User: Which surface does this 83-residue minibinder cover on its target, a bacterial CGGC domain-containing protein?

Target: MKKVMIVGCGHYMSTGTACPGDWKCFKAANLGEGKFGEKAEIMSFVRCDCPGRTVVPNVMTAIKLSGVTPDEIKLSSCMALAKPDCPTLNMQELAGILKAKTGIEVTMGTHEY

Starting binder: GIRYRFAEHYFIEYMKYEIGVFDEDETRRLLRDFYERVRRAGELTEELVREFTEEIRRRFPDKNVDPEKFAKFLRRLEPWLEN

A model of the two together, with the target as the first chain:
Amino acid sequence: MKKVMIVGCGHYMSTGTACPGDWKCFKAANLGEGKFGEKAEIMSFVRCDCPGRTVVPNVMTAIKLSGVTPDEIKLSSCMALAKPDCPTLNMQELAGILKAKTGIEVTMGTHEY
Amino acid sequence: GIRYRFAEHYFIEYMKYEIGVFDEDETRRLLRDFYERVRRAGELTEELVREFTEEIRRRFPDKNVDPEKFAKFLRRLEPWLEN
């Protein structure tokens, strides 16, 4: 089964009403729905904290500590697809940096919006 | 509304970690004043972006605020300043 790391928006999660940690990302992976296309094992969830200076190091640390390299990194729907856009990070640029640092394919979105 | 609370958070975190200004109360007052000017104008104009950028540079001269980078951030923040 494909191993996926999710990167999610910490500010959305901190408000609780924007992203209360409900299971939509996990449901999409578990059922092969939304932006997954097939069932996936979520092996890690990494939080982005504004203005985004720590998310790349935290992804690297999560891989190192788990001892598992994901097959794919997904920027969650709240991070990459929600509107208005994040004012401090460009998600295409972040995806490029993560790909360069990890060698892992990075894609946008988890569940349908 | 909720959008303004997001804008305030984004602005506070930007001022802290991109510029080095950690006084949240001062930062909130700066954003509120700017927001009221944007509301009075009816939109975020390039004149308002320039004026606020220069105000921030004058207020924090020791932080060497990059005017182009700060202006870019303000433009990206605009959708969060809407009611």

Advisor: Binder helix 1 lies across the target's His11, Tyr12, Thr15 and the loop bearing Cys50, Pro51 and Arg53. Helix 4 covers the target loop from Pro84 to Leu89. All structures and binding changes here are computed, with no measurement to confirm them.

User: Binder Tyr17 touches target Pro51 and has a backbone hydrogen bond with Arg53; binder Phe22 has no steady contact. How does p.Tyr17Val with p.Phe22Thr alter the interaction?

Advisor: The predicted interaction is enhanced, making this the current lead. Val17 rests against target Pro51 and Arg53. A compact side chain may suit that loop, but the trial doesn't separate the two mutations.

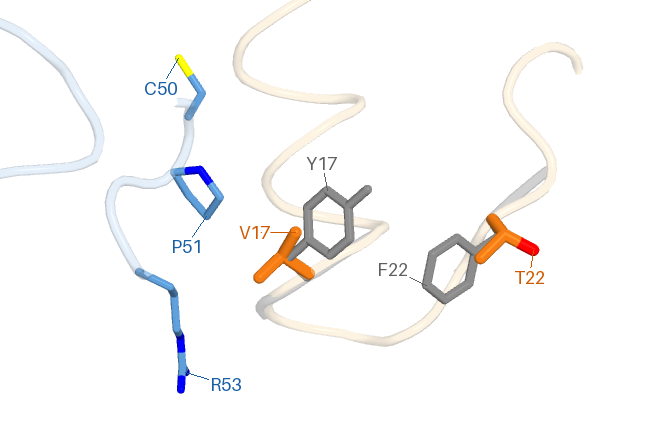
Binder p.Tyr17Val and p.Phe22Thr, with old side chains gray, new ones orange, and target Cys50, Pro51 and Arg53 blue. These views use one predicted model apiece and draw its polar contacts as dashes; a bond that most other predictions lack is treated as absent in the text.

User: Binder Arg3 touches target Pro84, while binder Arg76 meets target Pro87 and hydrogen-bonds to the Cys86 and Leu89 backbone. Does p.Arg3Glu with p.Arg76Asn reduce the hold?

Advisor: Yes, the predicted hold is greatly reduced. No reliable bound arrangement emerges. Asparagine may be too short to replace arginine's bonds, though the charge reversal could also matter.

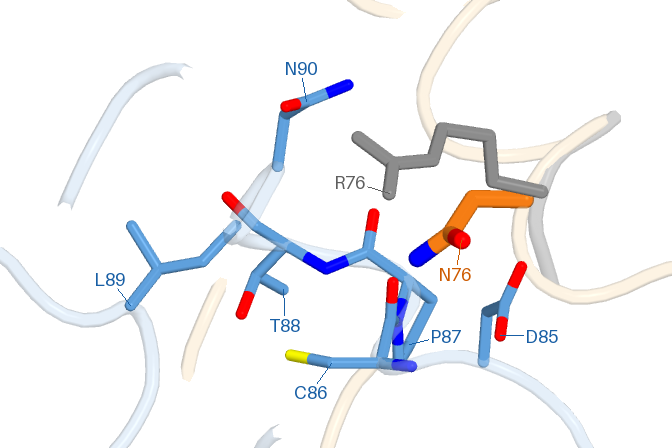
Binder p.Arg76Asn, overlaid on the earlier pose, beside target Asp85 through Asn90.

User: Binder Val17 contacts target Pro51 and Arg53, and binder Phe73 contacts target Pro87 and Thr88. What does p.Val17Leu with p.Phe73Arg do to the strength of the complex?

Advisor: It is predicted to weaken it sharply, leaving the binder's placement uncertain. Putting a charge where a ring meets proline is a plausible cause, although leucine may contribute.

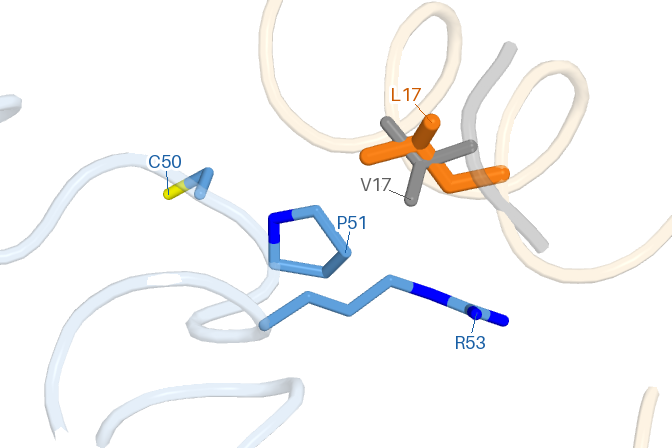
Binder p.Val17Leu near target Cys50, Pro51 and Arg53.

User: Binder His9 lies against target His11 and Cys50. If the current lead acquires p.His9Gly, which way does binding move?

Advisor: Upward, by prediction, so the mutation is kept. Gly9 only grazes target His11, but binder Phe6 gains a backbone hydrogen bond with that histidine. Removing bulk may let helix 1 settle better.

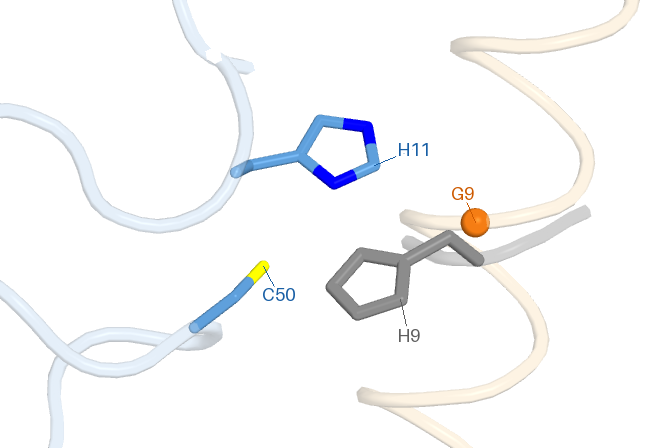
Binder p.His9Gly beside target His11 and Cys50.

User: I'm thinking about p.Val17Thr with p.Phe73Tyr, where valine meets target Pro51 and Arg53, and phenylalanine meets Pro87 and Thr88. Worth it?

Advisor: Probably not; binding is predicted to fall. Thr17 keeps both contacts and adds a backbone hydrogen bond with target Arg53, but Tyr73 loses target Thr88, and binder Glu18 leaves target Pro51. The lost packing may outweigh both that bond and binder Lys69 moving away from the like-charged target Arg53.

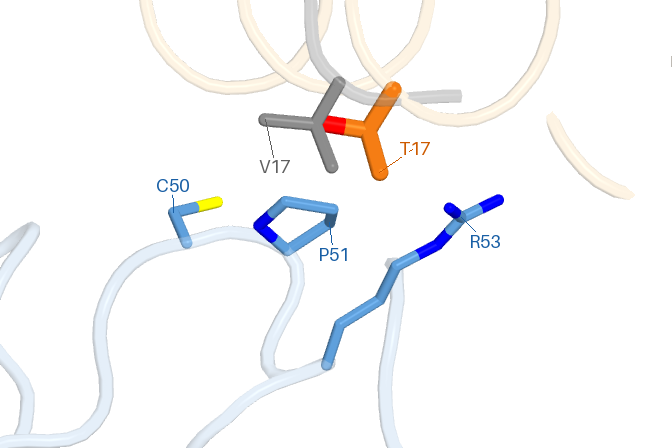
Binder p.Val17Thr near target Cys50, Pro51 and Arg53.

User: Binder Glu13 touches target Cys50, and Val17 still meets target Pro51 and Arg53. Is binding preserved with p.Glu13Lys and p.Val17Tyr?

Advisor: Yes, predicted binding is essentially preserved, and the current lead stays. Lys13 touches target His11 and Cys50 and hydrogen-bonds to His11 and Ser14, while Tyr17 resumes its original contacts. The mutations may offset each other, or exposed hydrogen bonds may add little.

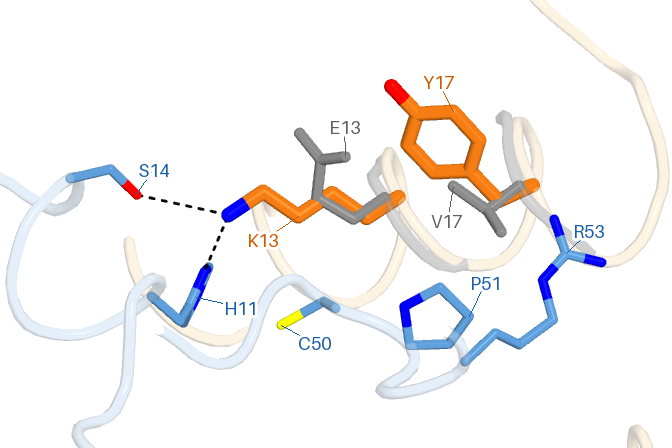
Binder p.Glu13Lys and p.Val17Tyr with target His11, Ser14, Cys50, Pro51 and Arg53.

User: Binder Phe6 nestles among target His11, Tyr12, Thr15 and Ala18, and Glu13 touches target Cys50. How does p.Phe6Met with p.Glu13Ser alter the interaction?

Advisor: The modelled interaction is enhanced, and both mutations join the current lead. Met6 retains the backbone bond and all packing except with target Ala18, Ser13 still touches target Cys50, and binder Lys69 is no longer near target Arg53. Methionine's flexibility or reduced repulsion could help, but neither mutation is tested alone.

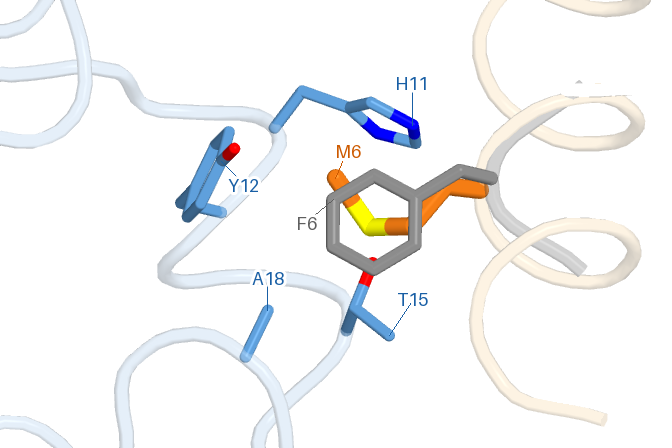
Binder p.Phe6Met among target His11, Tyr12, Thr15 and Ala18.

User: Binder Arg3 rests on target Pro84, and Arg76 bonds to the target backbone around Pro87. Does p.Arg3Gln with p.Arg76Ser reduce the hold?

Advisor: Yes, the computed hold drops greatly. Gln3 scarcely reaches target Pro84, and Ser76 touches target Pro87 without bonding to Cys86 or Leu89. Both replacements probably lack arginine's reach.

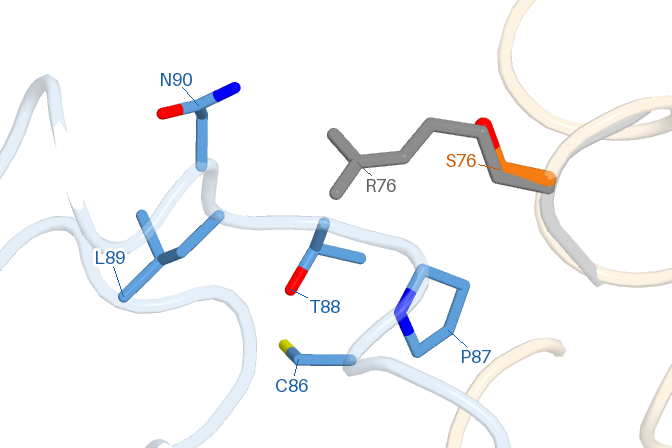
Binder p.Arg76Ser beside target Cys86 through Asn90.

User: Binder Glu54, on helix 3, has no lasting target contact. What does p.Glu54Arg do to the strength of the complex?

Advisor: Nothing notable is predicted, so it isn't adopted. Arg54 also makes no lasting contact, which probably explains why reversing the charge matters so little.

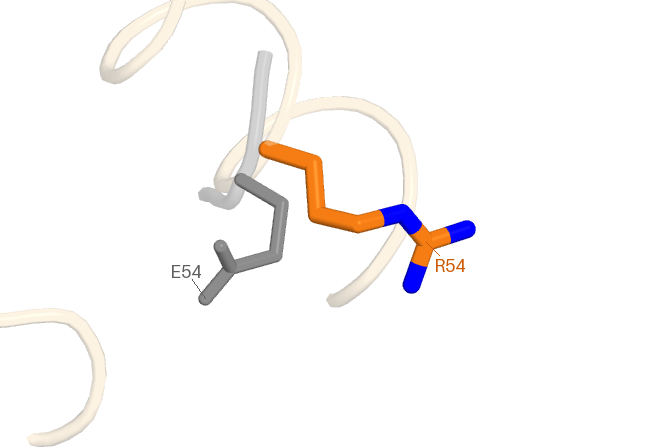
Binder p.Glu54Arg, with no target residue close enough to draw.

User: Binder Ile2 brushes target Thr15 and Thr17, while Glu82, in a binder loop, has no steady contact. With p.Ile2Ser and p.Glu82Gln, which way does binding move?

Advisor: Probably nowhere; the prediction stays flat and the current lead stands. Neither new residue engages the target consistently, suggesting that isoleucine's light touch is dispensable.

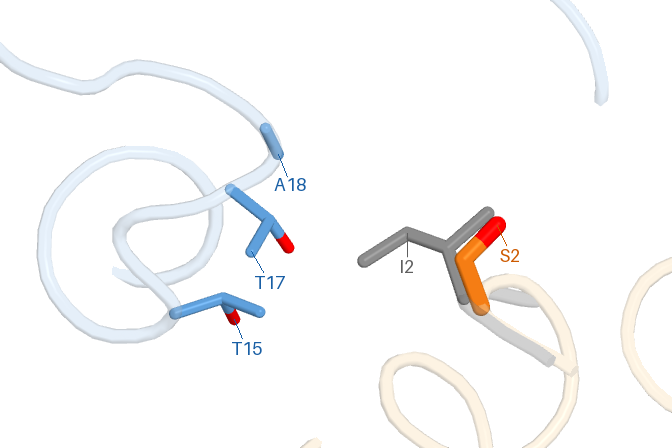
Binder p.Ile2Ser with target Thr15, Thr17 and Ala18.

User: Binder Arg5 hydrogen-bonds to target Thr17 and the Thr15 backbone, and Arg76 to the target's Cys86 and Leu89 backbone. Is p.Arg5Leu with p.Arg76Phe worth it?

Advisor: Probably not; binding is predicted to fall steeply. The binder cannot be placed with confidence. Neither new side chain can donate hydrogen bonds, so both helices may lose an anchor.

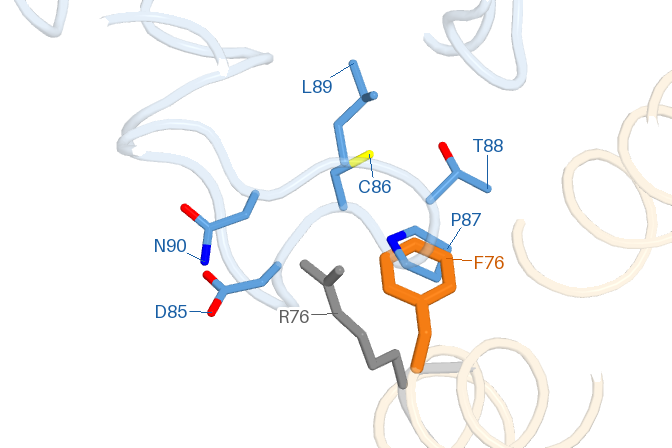
Binder p.Arg76Phe, overlaid on the earlier pose, beside target Asp85 through Asn90.

User: Binder Ala41, on helix 2, makes no regular target contact. Is binding preserved in the p.Ala41Leu variant?

Advisor: Yes, it is expected to be essentially preserved, and the current lead is unchanged. Leu41 also stays off the interface. Binder Lys69 approaches target Arg53 again, suggesting that this repulsion costs little.

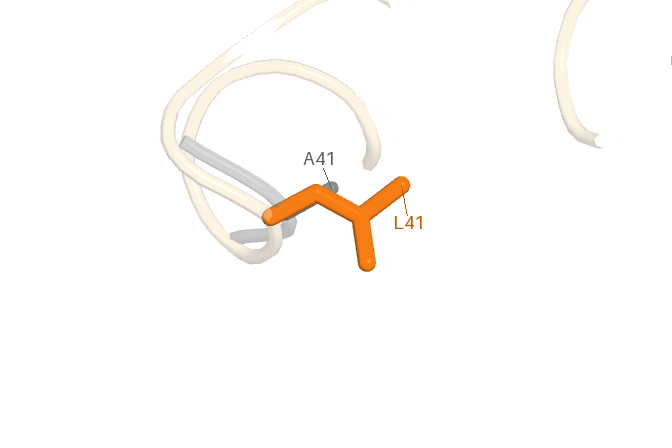
Binder p.Ala41Leu, with no target residue near enough to show.

User: Binder Phe73 lies against target Pro87 and Thr88. How does p.Phe73Asn alter the interaction?

Advisor: The predicted interaction is greatly diminished, with no dependable bound structure. This lone mutation points to position 73 itself: a small polar amide probably cannot replace a broad nonpolar ring against proline.

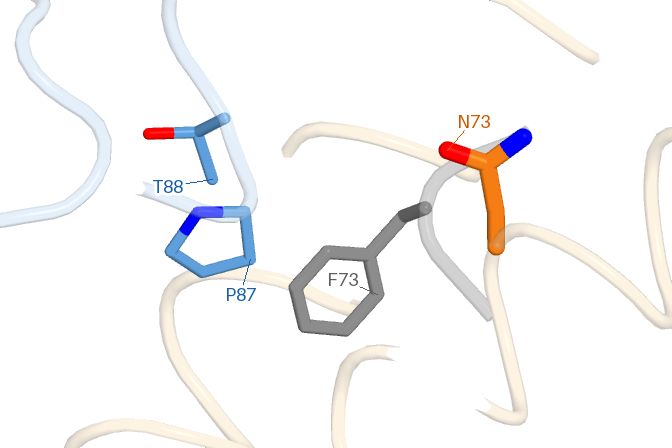
Binder p.Phe73Asn beside target Pro87 and Thr88.

User: Binder Met6 contacts target His11, Tyr12 and Thr15. Binder Glu18 touches target Pro51 and forms a salt bridge with Arg53. Does p.Met6Ala with p.Glu18Leu reduce the hold?

Advisor: Yes, the modelled hold is far weaker. Ala6 keeps only the backbone bond with target His11, and Leu18 keeps the packing but loses the salt bridge. Either loss could be responsible, and a new backbone bond between binder Val17 and target Arg53 apparently cannot compensate.

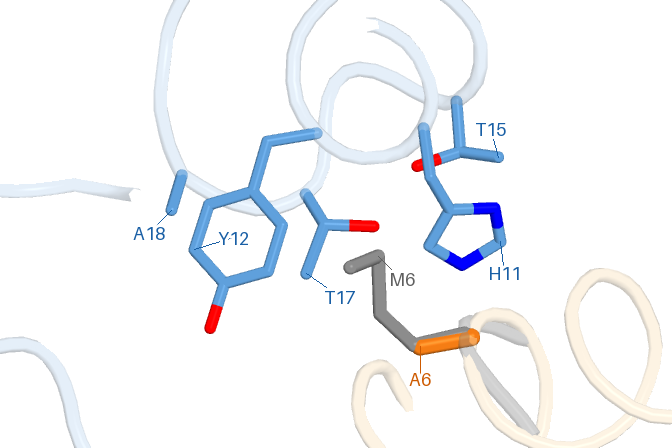
Binder p.Met6Ala with target His11, Tyr12, Thr15, Thr17 and Ala18.

User: Binder Tyr10 spans target His11, Cys50 and Pro87, and Arg76 bonds to target Cys86 and Leu89. What does p.Tyr10Leu with p.Arg76Asn do to the strength of the complex?

Advisor: It weakens it greatly in the prediction. Leu10 keeps the same partners, while Asn76 touches target Pro87 and bonds to its backbone instead. Binder Leu77 and Trp80 both lose that proline, and binder Lys69 nears target Arg53. Helix 4 may sit less snugly, though either mutation could contribute.

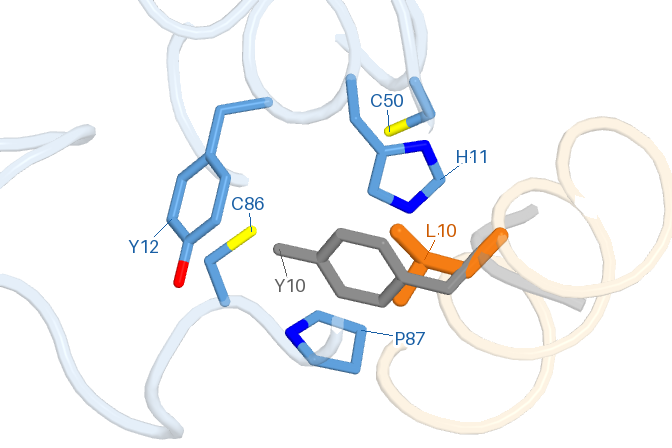
Binder p.Tyr10Leu among target His11, Tyr12, Cys50, Cys86 and Pro87.

User: If the current lead acquires just p.Arg76Pro, replacing the arginine that bonds to target Cys86 and Leu89, which way does binding move?

Advisor: Downward, according to the prediction. Pro76 touches target Pro87 but makes neither bond, binder Leu77 loses that proline, and binder Lys69 nears target Arg53. The missing bonds are a likely cause, consistent with the other replacements here, and proline may also strain the helix.

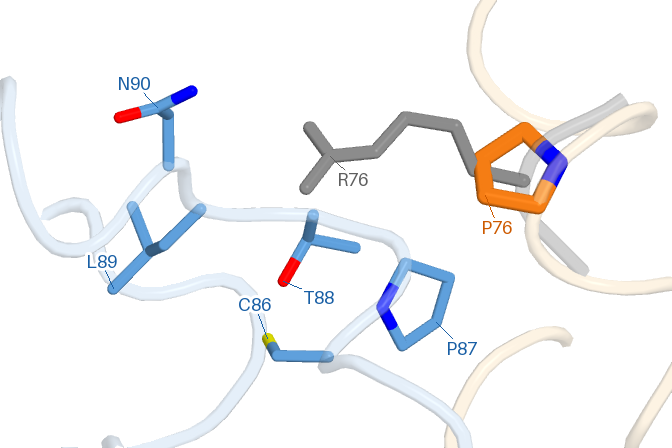
Binder p.Arg76Pro beside target Cys86 through Asn90.

User: Which design is best overall, and what does this target want from a binder?

Advisor: The best carries p.Phe6Met, p.His9Gly, p.Glu13Ser, p.Tyr17Val and p.Phe22Thr. It is predicted to bind far better than the start, with a confidently modelled interface.

Final binder: GIRYRMAEGYFISYMKVEIGVTDEDETRRLLRDFYERVRRAGELTEELVREFTEEIRRRFPDKNVDPEKFAKFLRRLEPWLEN

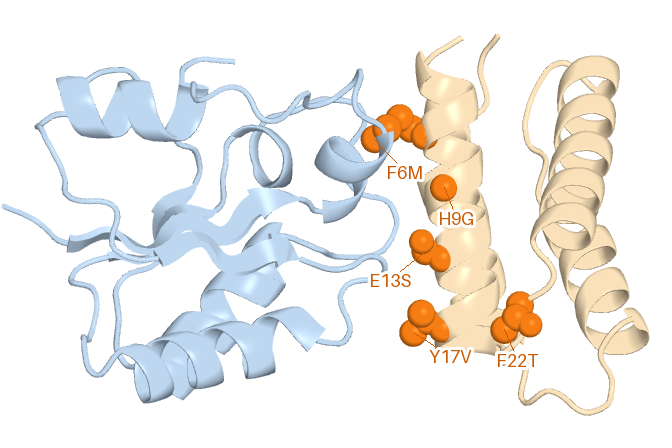
The whole final complex, with the target pale blue, the binder pale orange and side chains that differ from the start as orange spheres.

On binder helix 4, the predictions favor a nonpolar ring at 73 against target Pro87 and Thr88, and arginine at 76 to reach the target's loop backbone. Binder Leu77, Pro79 and Trp80 add packing on that loop's prolines, though no trial tests them.

On helix 1, they favor a sizeable hydrophobic side chain at 6 against target His11, Tyr12 and Thr15, and glycine over histidine at 9. Compact binder residues at 13 and 17 fit the target's Cys50 loop, although larger ones can be tolerated. Binder Arg3, Arg5, Tyr10 and the salt-bridging Glu18 look worth keeping. Apart from position 9, the evidence on this helix comes from paired mutations.

The predictions argue against replacing binder Arg76, putting polar or charged groups at 73, or stripping the packing at 6 together with the charge at 18. Mutations off the interface, such as those at 41 and 54, offer no expected gain.